The target is a HEPN domain-containing protein from an Acidobacteriota bacterium.

Target sequence: MKKLKPQKVDWAQIERFLQSAEKKLASAQKILAFDEEACLQQAYEAMLKASLGFMFSHGFRARSQPGHHIAIIEFVRARIDKKHFGLLTMFDRLRRKRNMALYDDTGFVSRHDAEHALESARRLIEVIRTDVNARKP

Starting minibinder: SIKEILEAMKAVAEKYKAGIASSGDIVTAKRLIRQGNKAFDELLAKEEEEDEDDEEVDEFYQVLHEADDQDDSVVLEIVAKLN

Co-folded model of the target and the binder:
Amino acid sequence: MKKLKPQKVDWAQIERFLQSAEKKLASAQKILAFDEEACLQQAYEAMLKASLGFMFSHGFRARSQPGHHIAIIEFVRARIDKKHFGLLTMFDRLRRKRNMALYDDTGFVSRHDAEHALESARRLIEVIRTDVNARKP
Amino acid sequence: SIKEILEAMKAVAEKYKAGIASSGDIVTAKRLIRQGNKAFDELLAKEEEEDEDDEEVDEFYQVLHEADDQDDSVVLEIVAKLN
Repeated sequence: MKKLKPQKVDWAQIERFLQSAEKKLASAQKILAFDEEACLQQAYEAMLKASLGFMFSHGFRARSQPGHHIAIIEFVRARIDKKHFGLLTMFDRLRRKRNMALYDDTGFVSRHDAEHALESARRLIEVIRTDVNARKP
Repeated sequence: SIKEILEAMKAVAEKYKAGIASSGDIVTAKRLIRQGNKAFDELLAKEEEEDEDDEEVDEFYQVLHEADDQDDSVVLEIVAKLN
């Protein structure tokens, strides 16, 4: 079953996704002082928003079905410089950790986990923003 | 459900397109964005489901994420992208 569909490139839409990602990252930074799990979840959402914007900037969208987040992560991994692959490994680790917290109530998020999530999100969003800005008209 | 949230959001979109939307409709749209994002989070966190491909749901997901965290001045414009 095809996980990606073609979509017309809409630079206003892409910009809104990137702006949302940047706002969520700023919010996650503030949340860290109060709630490590919420901070990690917001950092993950920021990475997802930026990655969706990246995917749209390449003329694709992902289907809104199970496996959606995995498809987005792999899309980005396939198209960015390999020196950034550690960020995608962390993105996938955060996806798994977020899923555990949502379903199994078994995940503990340490201060270190939340701080690492924030830094990884910041770096990934910067990579994506730089790439998108270089290609937008 | 996602479909119920979508139908409620379409009603907001129609008010905007008809030129009769108010600040109360912005509040409603923001509530529906939060509800829809939560519903999709729960759905998409599952690793295996037998679901039909549904273009309308795919479009709704994108509209919700596009409108999320946006200034009030553009929220309804984005929501109005719904059919």

Every structure and outcome here is a computer prediction, and none has been measured in the lab.

## Step 1: L44D

Binder Leu44 rests against target Ser64, Gln65 and His68, so what does L44D do? It is predicted to strengthen binding, and this design becomes the reference for the next mutations. Asp44 hydrogen-bonds to the target backbone at Gly67, His68 and His69 and forms a salt bridge with Arg98. This spot, where a target helix begins, probably prefers polar partners to leucine.

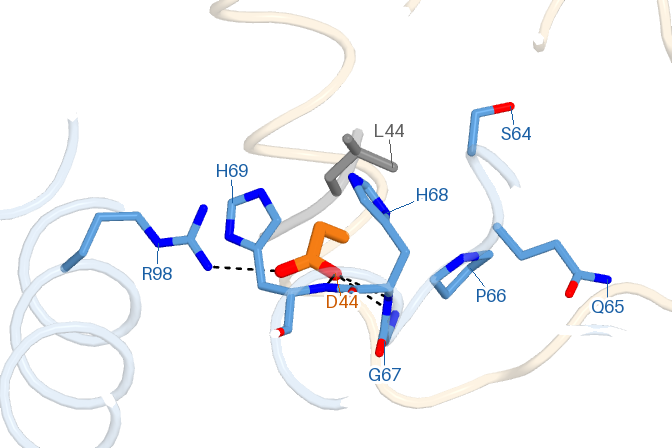
L44D near target Gly67, His68, His69 and Arg98, with the old side chain gray, the new one orange and target residues blue. Here and below, any dashes link polar atoms that lie close in one sampled model; the text counts only contacts that most of the models share.

## Step 2: E50Y, Q70D

Binder Glu50 grazes target Gln65 and Pro66, while binder Gln70 hydrogen-bonds to the backbone of target Arg16. How do the loop mutations E50Y and Q70D fare? The predicted effect is negative, so the reference stays. Tyr50 meets Pro66, but Asp70 loses Arg16, perhaps because it is too short.

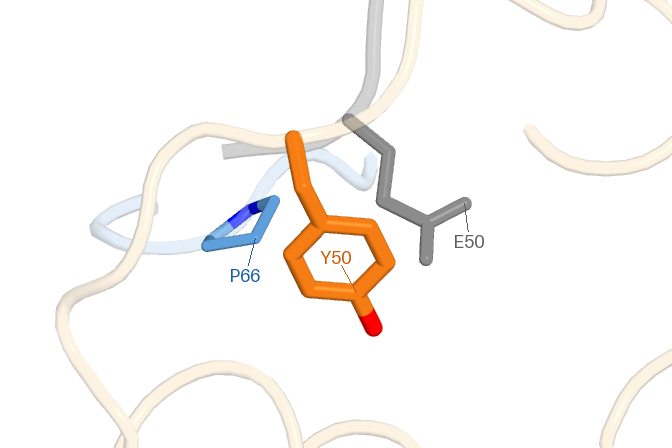
E50Y beside target Pro66.

## Step 3: E49F, E55I, Q70D

What if Q70D comes with E49F and E55I? Binder Glu49 skims target Lys2 and Pro66, and binder Glu55 pairs with target Arg61. The trio is predicted to be severely damaging. Phe49 hardly reaches Pro66, and neither Ile55 nor Asp70 holds a contact, so lost polar interactions are a plausible cause.

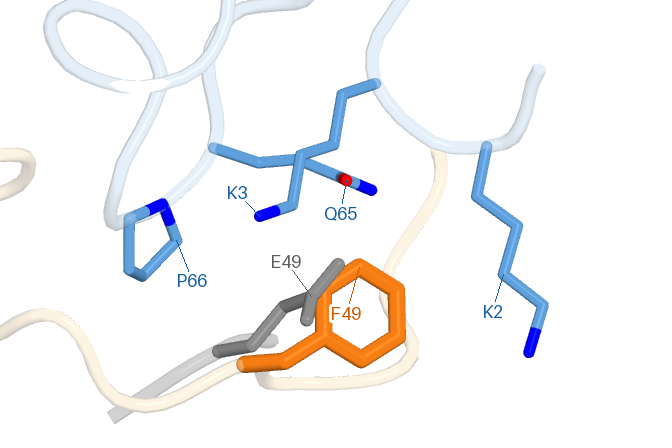
E49F with target Lys2, Gln65 and Pro66.

## Step 4: D53L, D58N, E66S

Binder Asp53 pairs with target Lys5 and Arg63, Asp58 with target Arg63, and Glu66 with target Arg16. What follows from D53L, D58N and E66S? The design is predicted to bind far more weakly. Leu53 and Asn58 touch target Ser64, but all three positions lose their salt bridges, probably a poor trade on this basic surface.

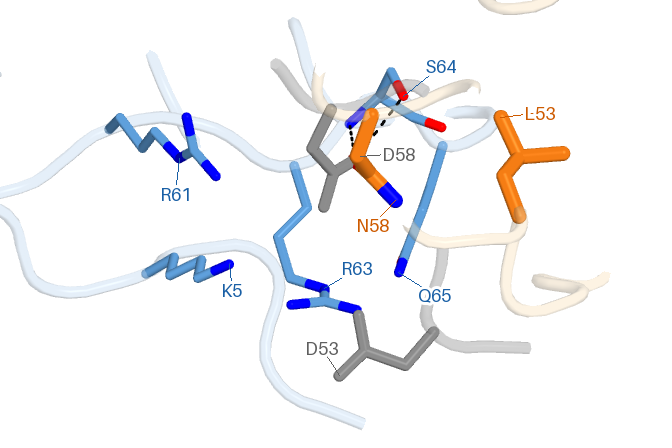
D58N and D53L near target Lys5, Arg63 and Ser64.

## Step 5: D53Q, Y61H

Binder Tyr61, in helix 3, lies against target Leu52 and Ser64 and hydrogen-bonds to His68. What happens with Y61H, plus D53Q opposite target Lys5 and Arg63? Together they are predicted to destabilize the complex. His61 gains a hydrogen bond to Ser64 but loses the one to His68 and the Leu52 contact, while Gln53 cannot form salt bridges. Either mutation could be responsible.

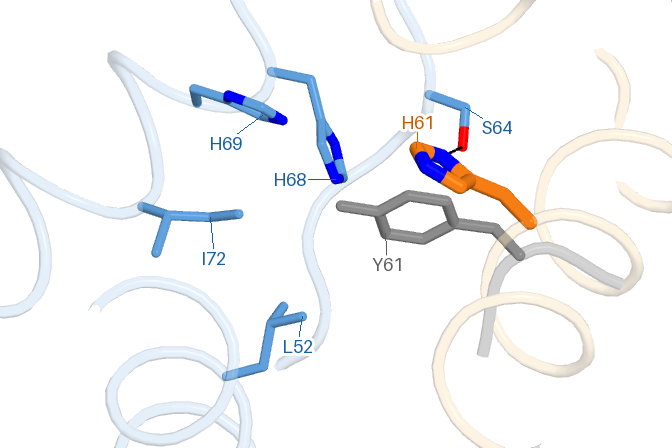
Y61H among target Leu52, Ser64 and His68.

## Step 6: D58E, I78E

How about D58E and I78E, where binder Asp58 engages target Arg63 and Ser64, and binder Ile78 leans on target Arg16? They are predicted to weaken binding. Glu58 keeps the Ser64 hydrogen bonds without the Arg63 salt bridge, and Glu78 loses Arg16, suggesting that an opposite charge does not automatically replace packing.

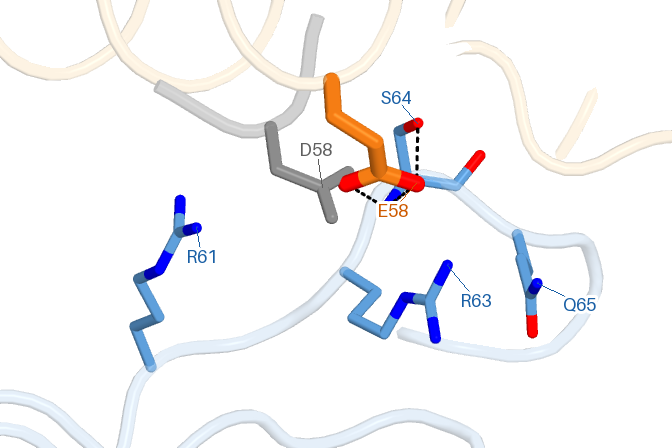
D58E beside target Arg63 and Ser64.

## Step 7: E42R, D68Q

Binder Glu42 brushes target Leu102, and binder Asp68 bridges target Lys24 and Lys49. What do E42R and D68Q bring? Their predicted effect is negative. Arg42 stays peripheral and Gln68 makes only a hydrogen bond to Lys49, so the missing charge between the lysines may be the cost.

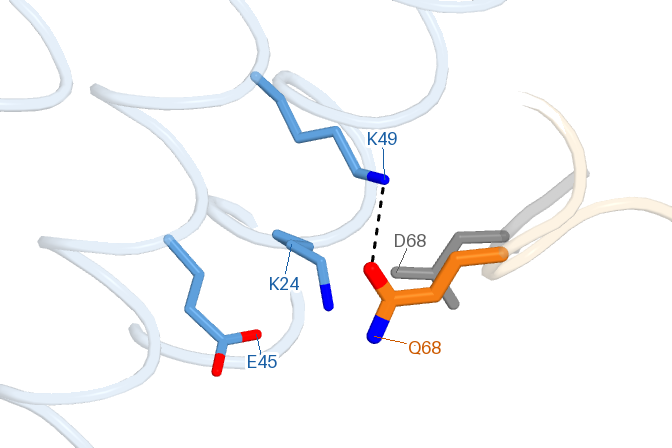
D68Q with target Lys24, Glu45 and Lys49.

## Step 8: I33T

Does I33T matter, given that Ile33 in binder helix 2 has no lasting target contact? It is predicted to be damaging. Thr33 makes no contact either, yet binder Asp44 loses target Arg98 and binder Asp69 loses target Ser20. The effect may be indirect, through the binder's fold.

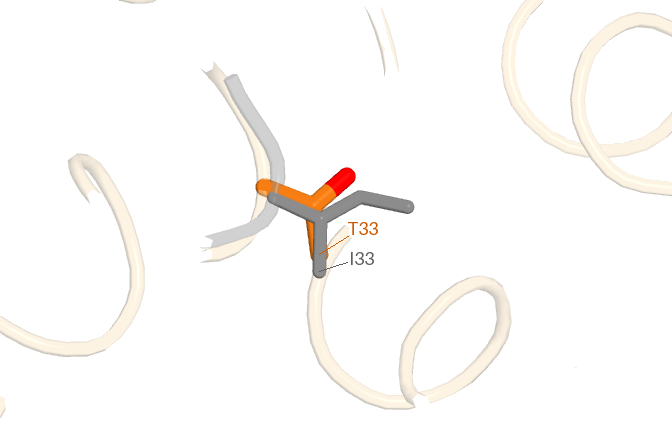
I33T, with no target residue close enough to draw.

## Step 9: L64V

What about L64V, at a binder helix 3 position that also lacks a stable target contact? It is predicted to be tolerated, with no clear change, and is not kept. Val64 likewise stays off the target, which probably explains why.

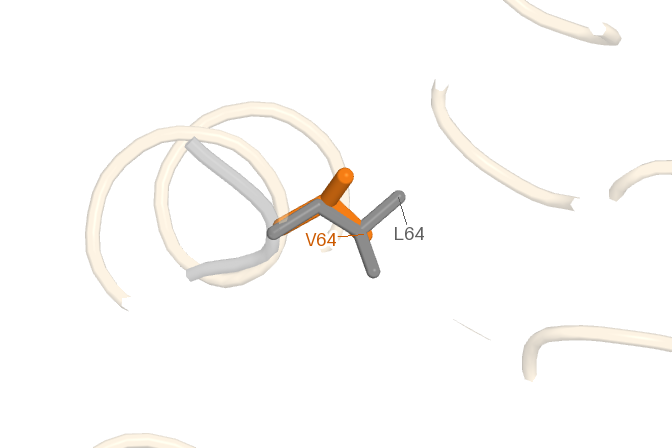
L64V, with no target residue near enough to show.

## Step 10: F40T

Phe40 in binder helix 2 sits against target Ser64. How does the complex respond to F40T? The mutation is predicted to destabilize it greatly. Thr40 scarcely reaches the target, binder Asp44 loses bonds to target His68 and Arg98, and binder Asp58 loses one to Ser64. The ring may brace this whole polar network.

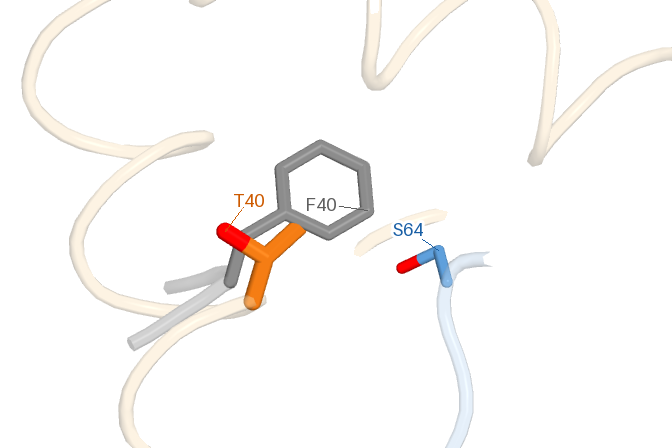
F40T next to target Ser64.

## Step 11: N37L, K46Q, Q62N

On the binder, Asn37 has no firm partner, Lys46 grazes target Pro66, and Gln62 contacts target Gln7, Phe56 and Arg61. Where do N37L, K46Q and Q62N lead? The design is predicted to bind more tightly and becomes the reference. Asn62 retains only Phe56, and Leu37 and Gln46 add little contact. Binder Ala45 and Glu66 gain hydrogen bonds to target Tyr103 and Gln13, respectively, which may help, but no single mutation can be credited.

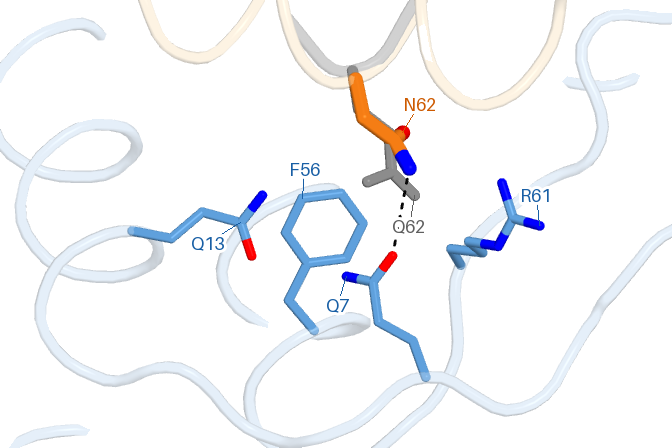
Q62N near target Gln7, Phe56 and Arg61.

## Step 12: E55K

Binder Glu55 now pairs with target Lys5 and Arg61. What does reversing its charge with E55K do? The predicted effect is strongly negative. Lys55 loses both salt bridges and is probably repelled by those former partners.

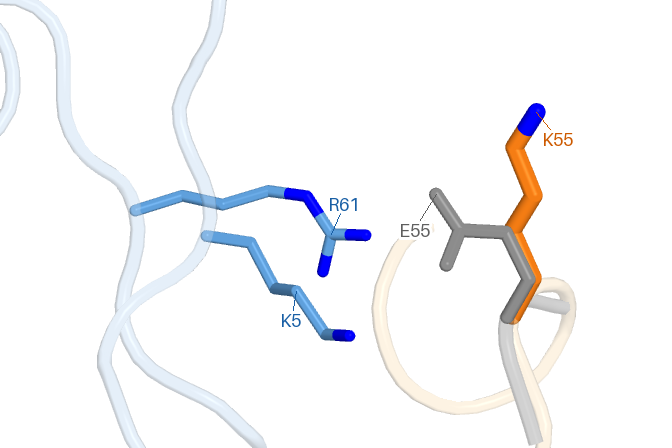
E55K with target Lys5 and Arg61.

## Step 13: H65F, I78L

Binder His65 nestles among target Phe17, Lys49 and Leu52, hydrogen-bonding to the lysine, while binder Ile78 touches target Arg16. What comes of H65F and I78L? They are predicted to weaken binding sharply. Phe65 adds contact with target Leu48 but cannot make the side-chain hydrogen bond, and Leu78 nearly loses Arg16. Either loss may outweigh the extra packing.

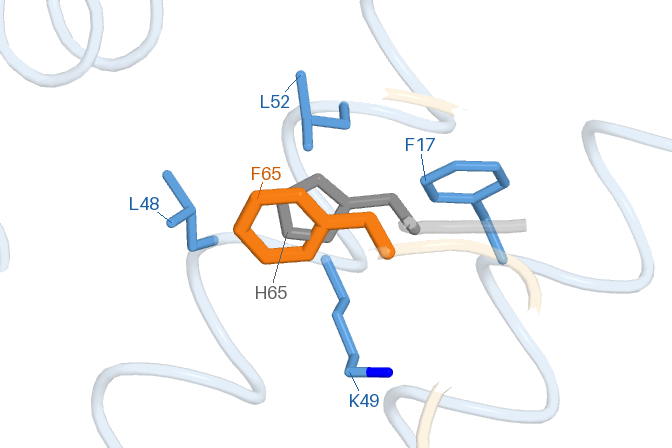
H65F among target Phe17, Leu48, Lys49 and Leu52.

## Step 14: L43M, D58S, E59T

How do L43M, D58S and E59T play out? Binder Leu43 touches target Pro66, while binder Asp58 and Glu59 pair with target Lys5 and Arg61, respectively. The predicted effect is neutral, and the reference stands. Both salt bridges go, but Ser58 still hydrogen-bonds to target Ser64, and Met43 spreads across target Ser64 to Pro66, possibly compensating.

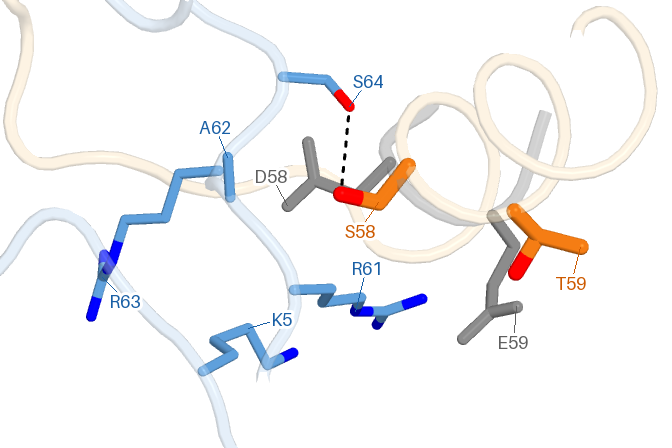
D58S and E59T near target Lys5, Arg61 and Ser64.

## Step 15: E59L, N83Q

Binder Glu59 pairs with target Arg61, and the binder's terminal Asn83 has no regular partner. What is the effect of E59L and N83Q? They are predicted to be advantageous and join the reference. Neither new residue holds the target, although binder Asp58 takes over Arg61. The contacts do not clearly explain the gain.

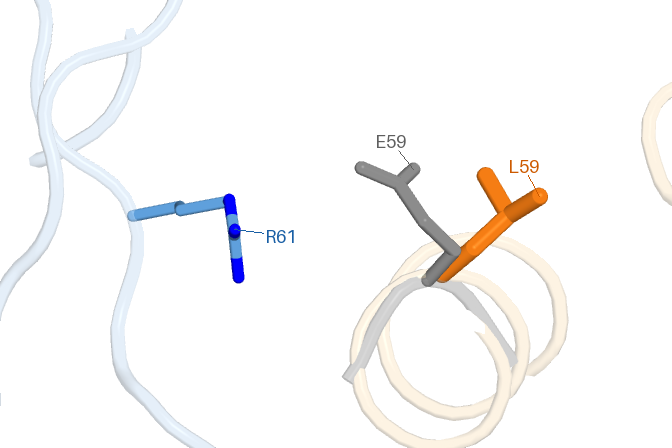
E59L beside target Arg61.

## Step 16: D53E, E55D

Binder Asp53 and Glu55 share target Lys5, and Glu55 also reaches target Arg61. Do D53E and E55D make a difference? The swap is predicted to be tolerated, without a gain, and is not adopted. The salt bridges survive, suggesting that charge matters more than length here.

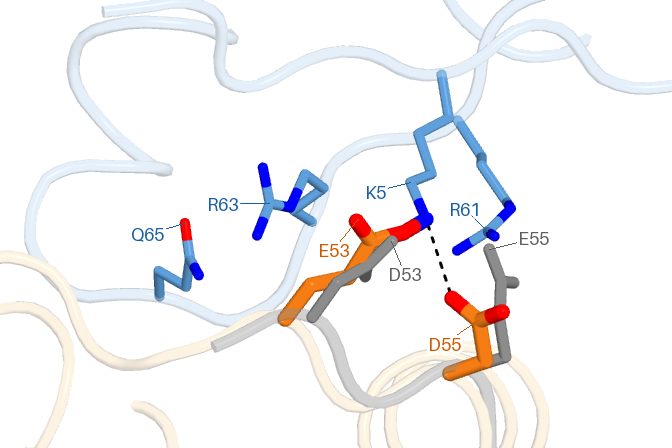
D53E and E55D with target Lys5, Arg61 and Arg63.

## Step 17: D58L, H65L, D68R

Between them, binder Asp58, His65 and Asp68 make polar contacts with target Arg61, Ser64, Lys49 and Lys24. What happens under D58L, H65L and D68R? The design is predicted to bind much more weakly. It has no reliable placement on the target, so new contacts are unknown; stripping polar partners and putting arginine near lysines are plausible causes.

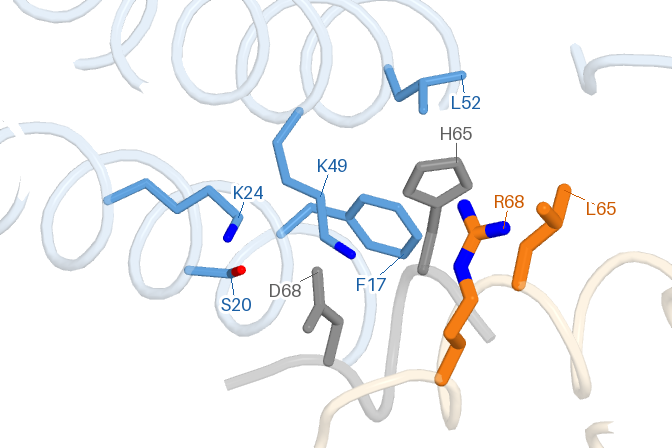
H65L and D68R with target Phe17, Lys24 and Lys49.

## Step 18: E66T, Q70Y

What about E66T and Q70Y? Binder Glu66 and Gln70 both hold target Arg16, and Glu66 also contacts target Gln13 and Phe17. The pair is predicted to be highly damaging. The binder's position is again uncertain, perhaps because two partners of Arg16 change at once.

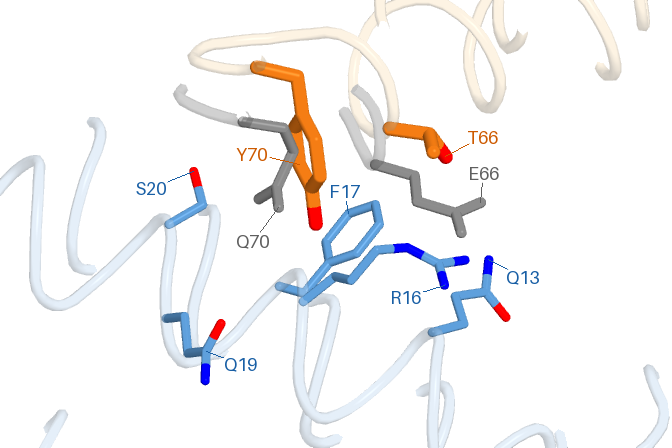
E66T and Q70Y with target Gln13, Arg16 and Phe17.

## Step 19: D44G, E52L

Binder Asp44 bonds to target Gly67, His68, His69 and Arg98, and binder Glu52 makes a backbone hydrogen bond to target Gln65. How do D44G and E52L fare? They are predicted to stabilize the complex and are kept. Gly44 bonds backbone to backbone with His68 and His69, as binder Leu43 does with Gly67. Leu52 rests on target Pro66, and binder Glu47 pairs with target Arg95. Glycine may let the backbones approach and satisfy the site that aspartate served, though its contribution is not isolated.

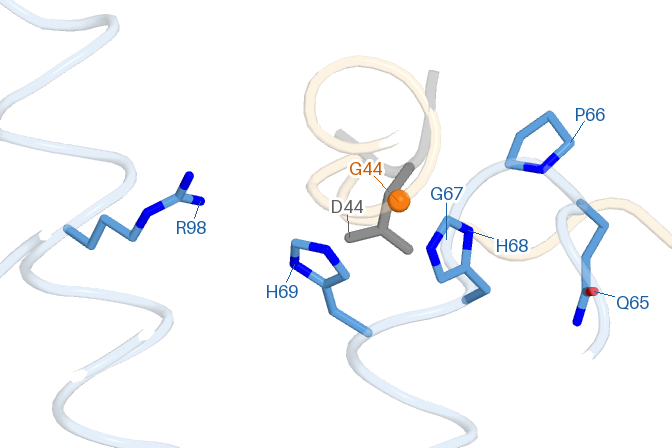
D44G near target Gly67, His68, His69 and Arg98.

## What the predictions favor

The best design carries N37L, D44G, K46Q, E52L, E59L, Q62N and N83Q. It is predicted to bind far more tightly than the starting minibinder, with a confidently modelled interface.

Final sequence: SIKEILEAMKAVAEKYKAGIASSGDIVTAKRLIRQGLKAFDELGAQEEEEDLDDEEVDLFYNVLHEADDQDDSVVLEIVAKLQ

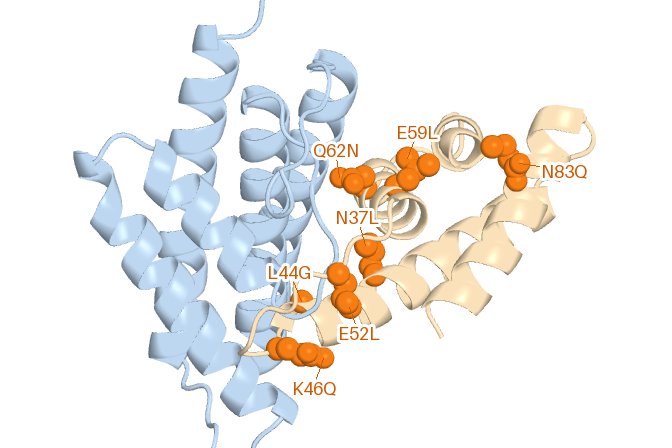
The final complex, with the target pale blue, the binder pale orange and side chains that differ from the start as orange spheres.

The predictions favor an acidic binder face against this target's lysines and arginines. The clearest case is binder position 55, where Glu or Asp pairs with target Lys5 and Arg61. Combined mutations also support acids at binder positions 53, 66 and 68, whereas the one at 59 is dispensable.

Along target Ser64 to His69, the favored binder residues are Phe40, a short hydrogen-bonding side chain at 58, and a backbone partner at 44: aspartate or, better still alongside Leu52, glycine. Binder Tyr61, His65, Gln70 and Ile78 also appear worth keeping, though none was changed alone.

The predictions argue against placing positive charge opposite the target's basic residues, removing several acidic anchors together, or substituting threonine for binder Phe40 or Ile33, even though the latter lies away from the interface.